Our target is the YjdM C-terminal domain-containing protein, possibly just one domain of it: MDVKDSNGNLLAEGDSVTLIKDLKVKGSSLTLKRGTVVKNIRLTNSPAEIEGRAGGSTMVLKTEFLKKA

Our starting binder is a nanobody: EVQLVESGGGLVQPGRSLTLSCAASGSTISNNAMGWYRQAPGKQRELVAAILGSNTYDADSVKGRFTISRDNAKNSIYLQMNSLRPEDTALYYCAYIILNSDDPAYWGQGTQVTVSS

Folding the sequences together gives this model.
């Protein structure tokens, strides 16, 4: 199973990615800004998502909103 | 796979407090976006509190009464509910939120909170 960023580049465990747009918790004021670097990604069972670290926290992000750094 | 198990619900009198707990398990989860939703009979599900990093959100309907928190060592989040009112009666769900999505990635089966005399 290949996991690819928004440009079609392969993603691997430990890669860094950046957000290509602002992402928010829908229905709230909580936002993660475009350009935020997410480090030390881990692959999931889904080709459309990764887990990564930003600001000392881990989060799940859709790969369509990410580009390989 | 992520599993979320809520606990702490019950029947309480108006003005009392409850603390809800949500334990996360499965493959690696430390998640910056988590939340508590509730759904009363005949109503749409609503987000009542969320946490992203160290930042928190609480809905206007519960402003100042409910507080979300996270304990990373226990892989858990909590909802402290103070000054409970009958209108807070609902099934409360813990949720793993995907940013920019209307639907959480995962959520539990819920814990019932009933506020009544």
């Amino acid at each position: 199973m290949d996991v690819k960023d928004s440009n079609g580049n392969l993603l691997a465990e430990g890669d860094s990615v950046t957000l290509i747009k602002d992402l928010k918790v829908k229905g709230s004021s909580l936002t993660l800004k475009r350009g935020t670097v997410v480090k030390n990604i881990r692959l999931t069972n889904s080709p459309a998502e990764i887990e990564g670290r930003a600001g000392g926290s881990t989060m799940v992000l859709k790969t369509e909103f990410l580009k390989k750094a | 796979e992520v599993q979320l198990v809520e606990s702490g619900g019950g029947l309480v009198q108006p003005g009392r407090s409850l603390t809800l707990s949500c334990a996360a398990s499965g493959s690696t989860i430390s998640n910056n976006a988590m939340g508590w939703y509730r759904q009363a009979p005949g109503k749409q599900r609503e987000l009542v509190a969320a946490i992203l990093g160290s930042n928190t959100y609480d809905a206007d309907s519960v402003k100042g009464r409910f507080t979300i928190s996270r304990d990373n060592a226990k892989n858990s989040i909590y909802l402290q509910m103070n000054s409970l009112r009958p209108e807070d009666t609902a099934l409360y769900y813990c949720a793993y939120i995907i940013l920019n999505s209307d639907d959480p990635a995962y959520w539990g089966q819920g814990t019932q909170v009933t506020v009544s005399s």

The site has two parts. A target loop from Lys21 to Leu32 mixes lysines and serines with hydrophobic side chains, and a target strand runs from Ser57 to Lys62, flanked by Gly55, Gly56 and Phe65. Numbering is sequential along each chain, with no antibody scheme. Every structure and every change in binding here is computed, and none is confirmed by measurement. Each round mutates the best design so far, which we call the template.

We begin with N32G in CDR1 and Y96G in CDR3. Probably, going by the prediction, the pair leaves the binder holding the target more tightly. The starting design cannot be placed reliably on the target, but this variant can. Binder Gly32 makes a backbone-to-backbone hydrogen bond with target Thr58, while binder Gly96 has no lasting contact. Glycine may help CDR1 approach the strand, although this round cannot separate the mutations. Both enter the template.

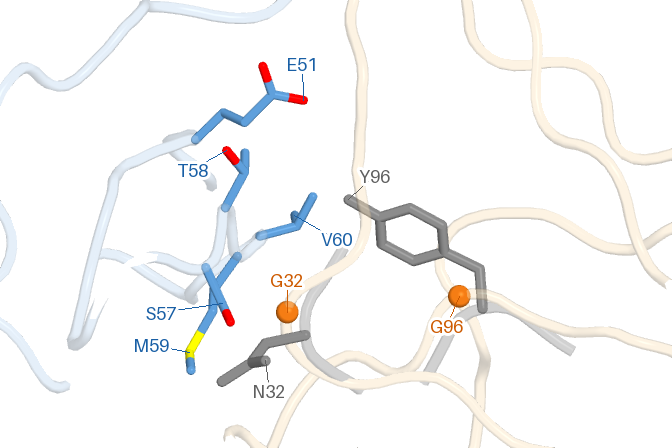
N32G and Y96G near target Ser57, Thr58 and Met59, with old side chains gray, new ones orange and target residues blue. Throughout, dashed lines are the polar contacts of just the one model drawn; the discussion ignores those that don't recur across predictions.

Next we score I98M with D102S, both in CDR3. The predicted verdict is a large loss. In the template, Ile98 rests against target Val60 and Lys62, and Asp102 forms a salt bridge with target Lys26. The variant has no dependable binding geometry. Serine gives up the charge and methionine is more flexible than isoleucine, so either could be responsible. We keep neither.

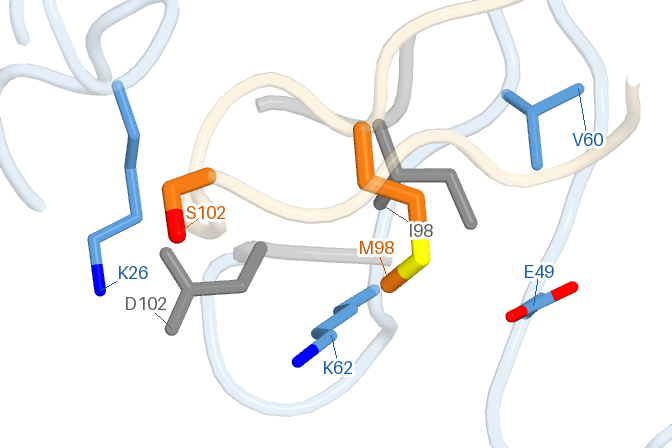
I98M and D102S laid onto the template's pose, with target Lys26, Val60 and Lys62.

Now take N31Y in CDR1 and Y57L in CDR2. Basically, they push predicted binding far downward. Binder Asn31 hydrogen-bonds to the backbone of target Thr58. Binder Tyr57 bonds to the backbone of target Gly27 and lies against target Ser28 and Leu30. With both replaced, the binder's placement becomes uncertain, perhaps through lost hydrogen bonds or added bulk beside the strand. The template stands.

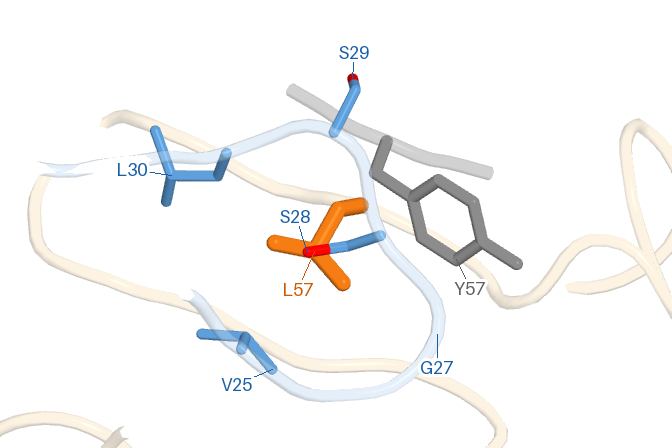
Y57L beside target Gly27, Ser28, Ser29 and Leu30.

With the template as the baseline, N100D in CDR3 keeps predicted affinity about level. Like asparagine, the binder's aspartate touches target Leu23 and Phe65 and hydrogen-bonds to the backbone of target Lys24. It adds a salt bridge to target Lys21 without evident benefit, possibly because stripping water from the charges offsets their attraction. We stay with Asn100.

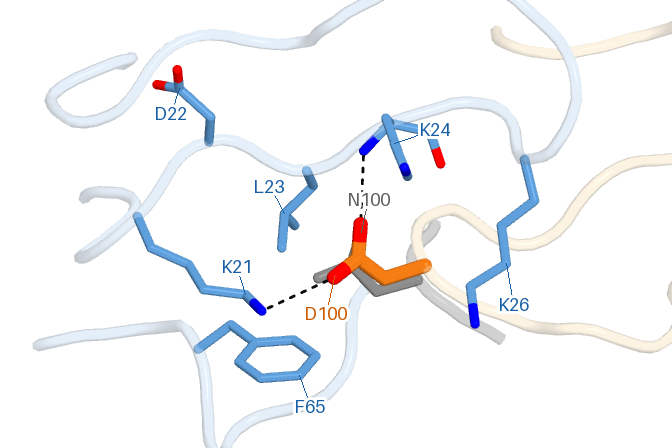
N100D among target Lys21, Leu23, Lys24 and Phe65.

At the same position, N100Y probably leaves the binder far less tightly bound, as modelled. No reliable complex emerges to preserve asparagine's contacts with target Leu23, Lys24 and Phe65. Since the similarly shaped aspartate is tolerated, I infer that this spot suits a compact polar side chain better than a large ring. We discard the mutation.

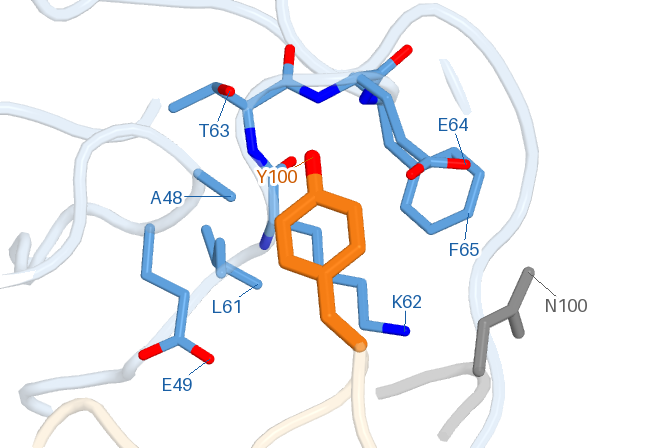
N100Y overlaid on the template's pose, near target Leu61, Lys62, Glu64 and Phe65.

We score S30H in CDR1 together with N55V in CDR2. The computed verdict is a heavy loss. Binder Ser30 only grazes target Thr58 and Val60, and binder Asn55 only grazes target Leu30, yet the variant cannot be positioned with confidence. Such faint contacts do not explain the result. The template is unchanged.

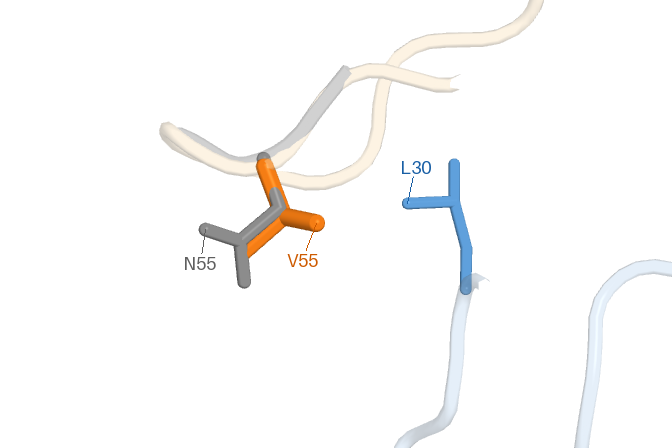
N55V laid onto the template's pose, beside target Leu30.

This round pairs A33V in CDR1 with N55R in CDR2. Basically, predicted binding moves upward. Binder Ala33 scarcely reaches target Val25, Thr58 and Met59, whereas the larger valine settles against that methionine. Binder Arg55 trades a faint contact with target Leu30 for a hydrogen bond to the backbone of target Thr31, plausibly thanks to its reach. Meanwhile, binder Leu52 loses contact with target Thr31 and Met59. We cannot apportion the credit, and both mutations go forward.

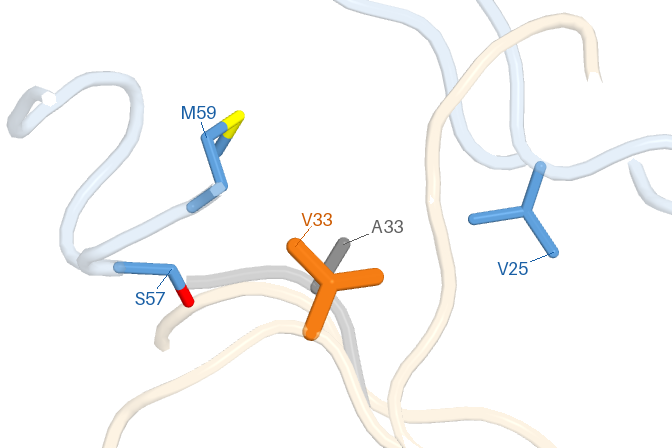
A33V with target Val25, Ser57 and Met59.

Against this new template, V33H sharply lowers predicted affinity. Valine's hydrophobic contact with target Met59 gives way to an uncertain placement of the whole binder. Both alanine and valine are accommodated here, so histidine is likely too large or too polar. Binder Val33 stays.

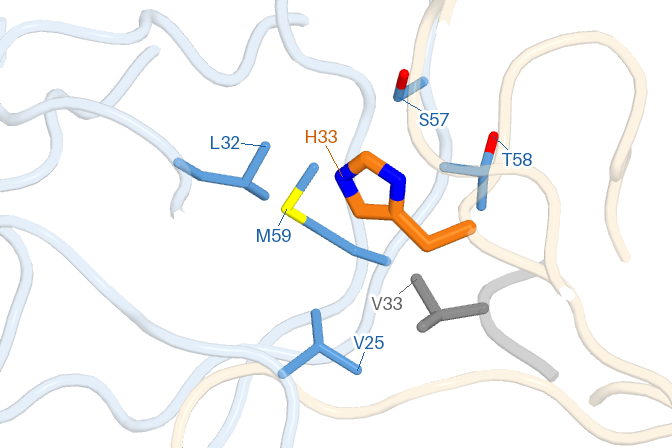
V33H among target Val25, Leu32, Thr58 and Met59.

Next door in CDR1, G32P is expected to leave the binder gripping much less tightly. In the current template, Gly32 just brushes target Ser57 and Thr58, and with proline there is no convincing complex. Proline restricts the backbone and lacks an amide hydrogen, either of which could hinder a loop running beside a strand. We retain glycine.

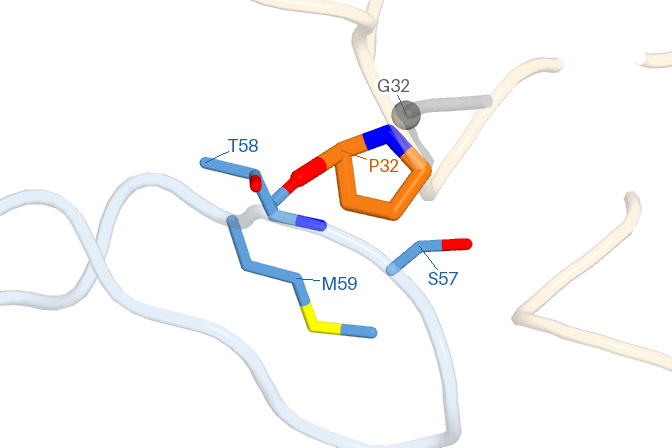
G32P alongside target Ser57, Thr58 and Met59.

Back in CDR3, we score L99P with S101T. The verdict is a predicted loss. Binder Leu99 nestles among target Leu23, Lys24, Val25, Leu32 and Met59, while proline reaches only target Leu23 and Leu61. Binder Thr101 leans on target Lys62, which serine hardly touches. Binder Val33 also gains contact with target Val25, as do binder Leu47 and Tyr57 with target Gly27. These additions apparently fail to make up for leucine's hydrophobic fit, though neither mutation is tested alone. Both are dropped.

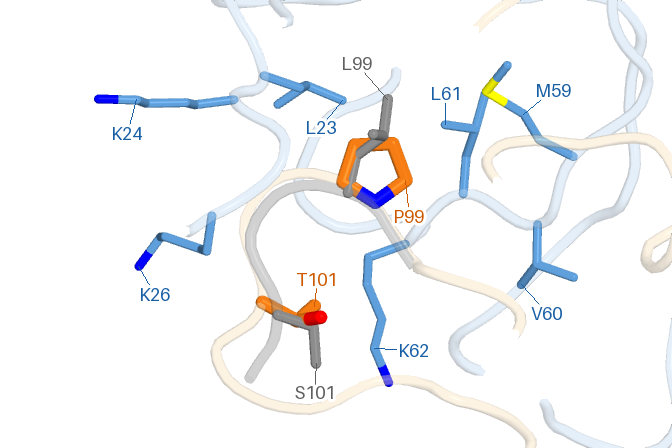
L99P and S101T with target Leu23, Lys24, Met59, Leu61 and Lys62.

In CDR2, A50L and L52K basically send modelled binding steeply downward. Binder Ala50 lightly touches target Val25 and Leu30, and binder Leu52 sits against target Leu30, Leu32 and Gly55. The variant has no trustworthy placement. Lysine may put a charge into a greasy patch, or the new leucine may crowd it. We keep the template.

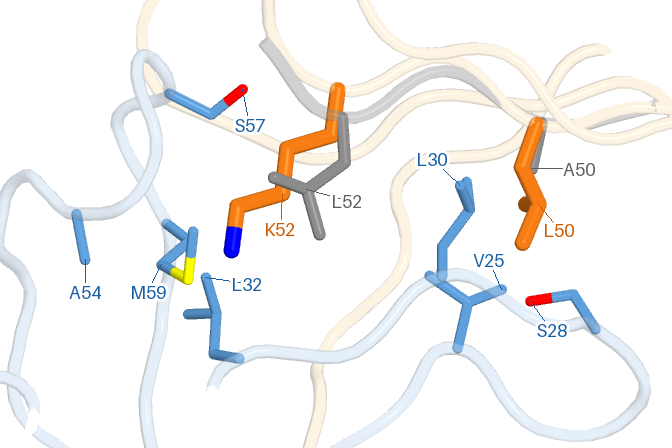
A50L and L52K overlaid on the template's pose, with target Val25, Leu30, Leu32 and Met59.

With the template as our baseline, Y57E in CDR2 raises predicted affinity. Glutamate gives up tyrosine's hydrogen bond to target Gly27 but keeps contact with target Ser28 and Leu30. It also engages target Ser29, hydrogen-bonding to both its backbone and its side chain. A carboxylate seems well suited to the donors on this loop. Elsewhere, the binder's framework Leu47 meets target Gly27, and binder Asp102 loses its close packing against target Lys26. Glu57 joins the template.

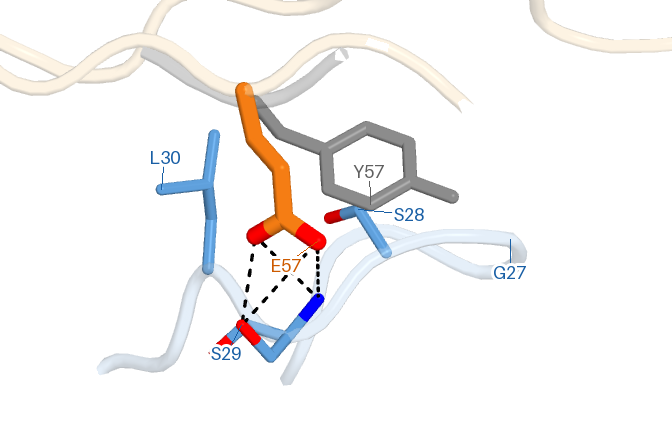
Y57E beside target Gly27, Ser28, Ser29 and Leu30.

Now consider R55S with E57Y. Probably, by the computation, they leave binding much weaker. Binder Ser55 merely skims target Leu30, losing arginine's bond to target Thr31, and binder Tyr57 bonds to target Gly27 in place of Ser29. Binder Gly32 shifts its backbone bond from target Ser57 to Thr58, while binder Leu47 and Leu52 let go of target Gly27 and Gly55, respectively. The previous round suggests that tyrosine accounts for some of the loss, and serine may add to it. Neither is kept.

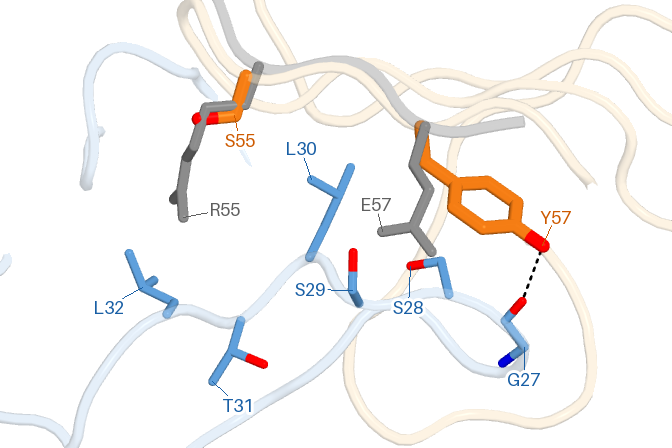
R55S and E57Y along the target loop from Gly27 to Leu32.

We score another CDR2 pair, L52Y and E57V. The predicted verdict is a large loss. Binder Tyr52 keeps target Leu30 but exchanges target Leu32 and Gly55 for Ser57 and Met59. Binder Val57 still touches target Ser28 and Leu30, but its side chain cannot hydrogen-bond to target Ser29. Among other shifts, binder Arg55 loses its bond to target Thr31, and binder Val33 gains a backbone bond to target Thr58. Losing the polar hold on the loop is a plausible cause, and the template stands.

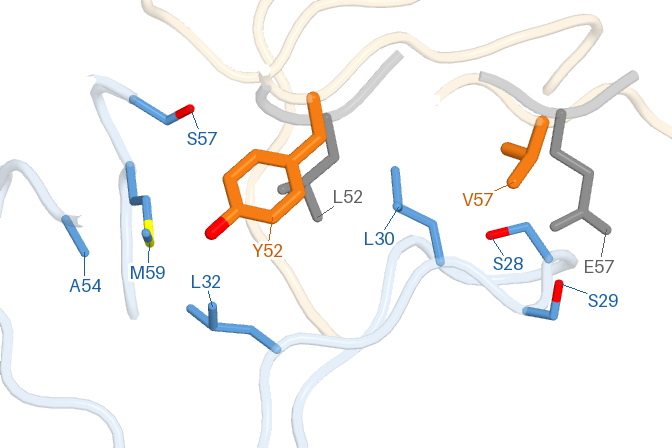
L52Y and E57V with target Ser28, Ser29, Leu30, Ser57 and Met59.

Take G53S in CDR2 with I98W in CDR3. Basically, they drive expected binding far downward. Binder Gly53 hydrogen-bonds through its backbone to target Ser57, and binder Ile98 lies on target Val60 and Lys62. The variant yields no dependable arrangement. Both mutations add bulk where the chains meet, so crowding at either could be the reason. We set both aside.

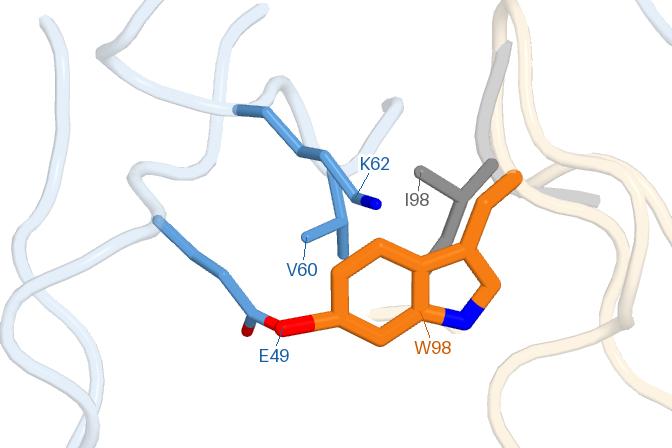
I98W near target Glu49, Val60 and Lys62.

Relative to the template, G96Y, which restores the starting residue in CDR3, raises computed affinity. Neither glycine nor tyrosine makes a persistent target contact, so the effect looks indirect, perhaps through support for the binder's loops. Binder Ile29 now rests on target Thr58, binder Asn31 bonds to the backbone of target Gly56, and binder Asp102 again packs against target Lys26. Binder Gly32 loses its bond to target Ser57. This result hints that N32G supplies the first round's gain, though the background differs. We keep Tyr96.

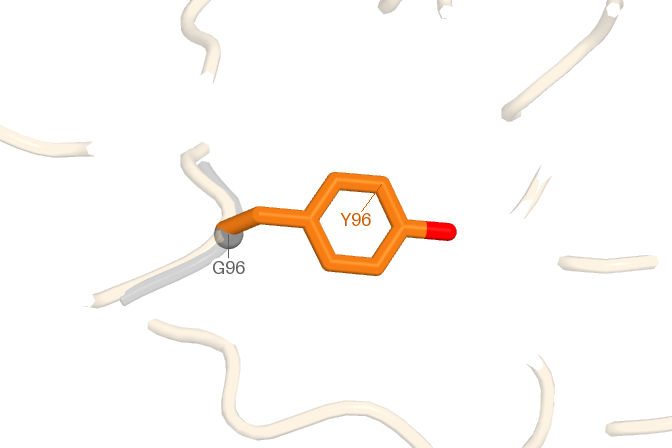
G96Y, with no target residue close enough to be drawn.

The best design of the series carries N32G, A33V, N55R and Y57E. It has a confidently modelled interface and is predicted to bind far better than the start.

Here is its sequence: EVQLVESGGGLVQPGRSLTLSCAASGSTISNGVMGWYRQAPGKQRELVAAILGSRTEDADSVKGRFTISRDNAKNSIYLQMNSLRPEDTALYYCAYIILNSDDPAYWGQGTQVTVSS

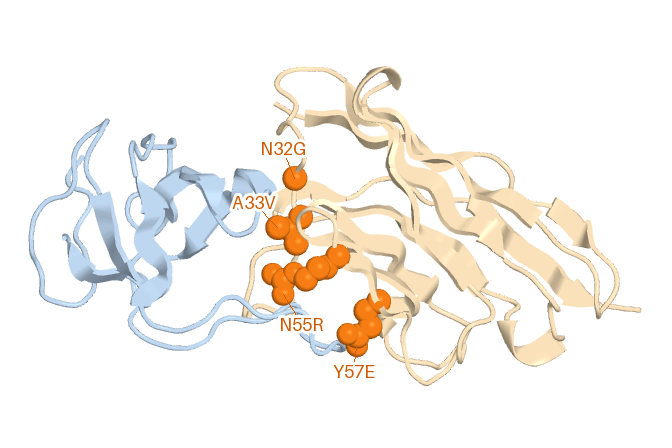
The whole final complex, with the target pale blue, the binder pale orange and side chains that differ from the start as orange spheres.

So what does this target want from a binder? Along its strand, the predictions favor a close backbone approach, with hydrogen bonds from binder Asn31 and Gly53 and a glycine at binder position 32. They also favor aliphatic packing: binder Ile29 on target Thr58, Val33 on target Met59, Ile97 on target Val25, and Ile98 on target Val60 and Lys62. Binder Leu52 and Leu99 cover the hydrophobic side chains of the target loop.

Around that loop, the predictions favor polar partners: binder Glu57 for target Ser29, Arg55 for the backbone of target Thr31, Asp102 for target Lys26, and asparagine or aspartate at binder position 100 for the backbone of target Lys24. Away from direct contact, they prefer tyrosine to glycine at binder position 96.

What they disfavor most clearly in the binder is proline at 32, histidine at 33 and tyrosine at 100. With less certainty, because the mutations come in pairs, they also argue against proline at 99, charge or an aromatic ring at 52, replacing Ile98, and purely hydrophobic side chains at 55 and 57.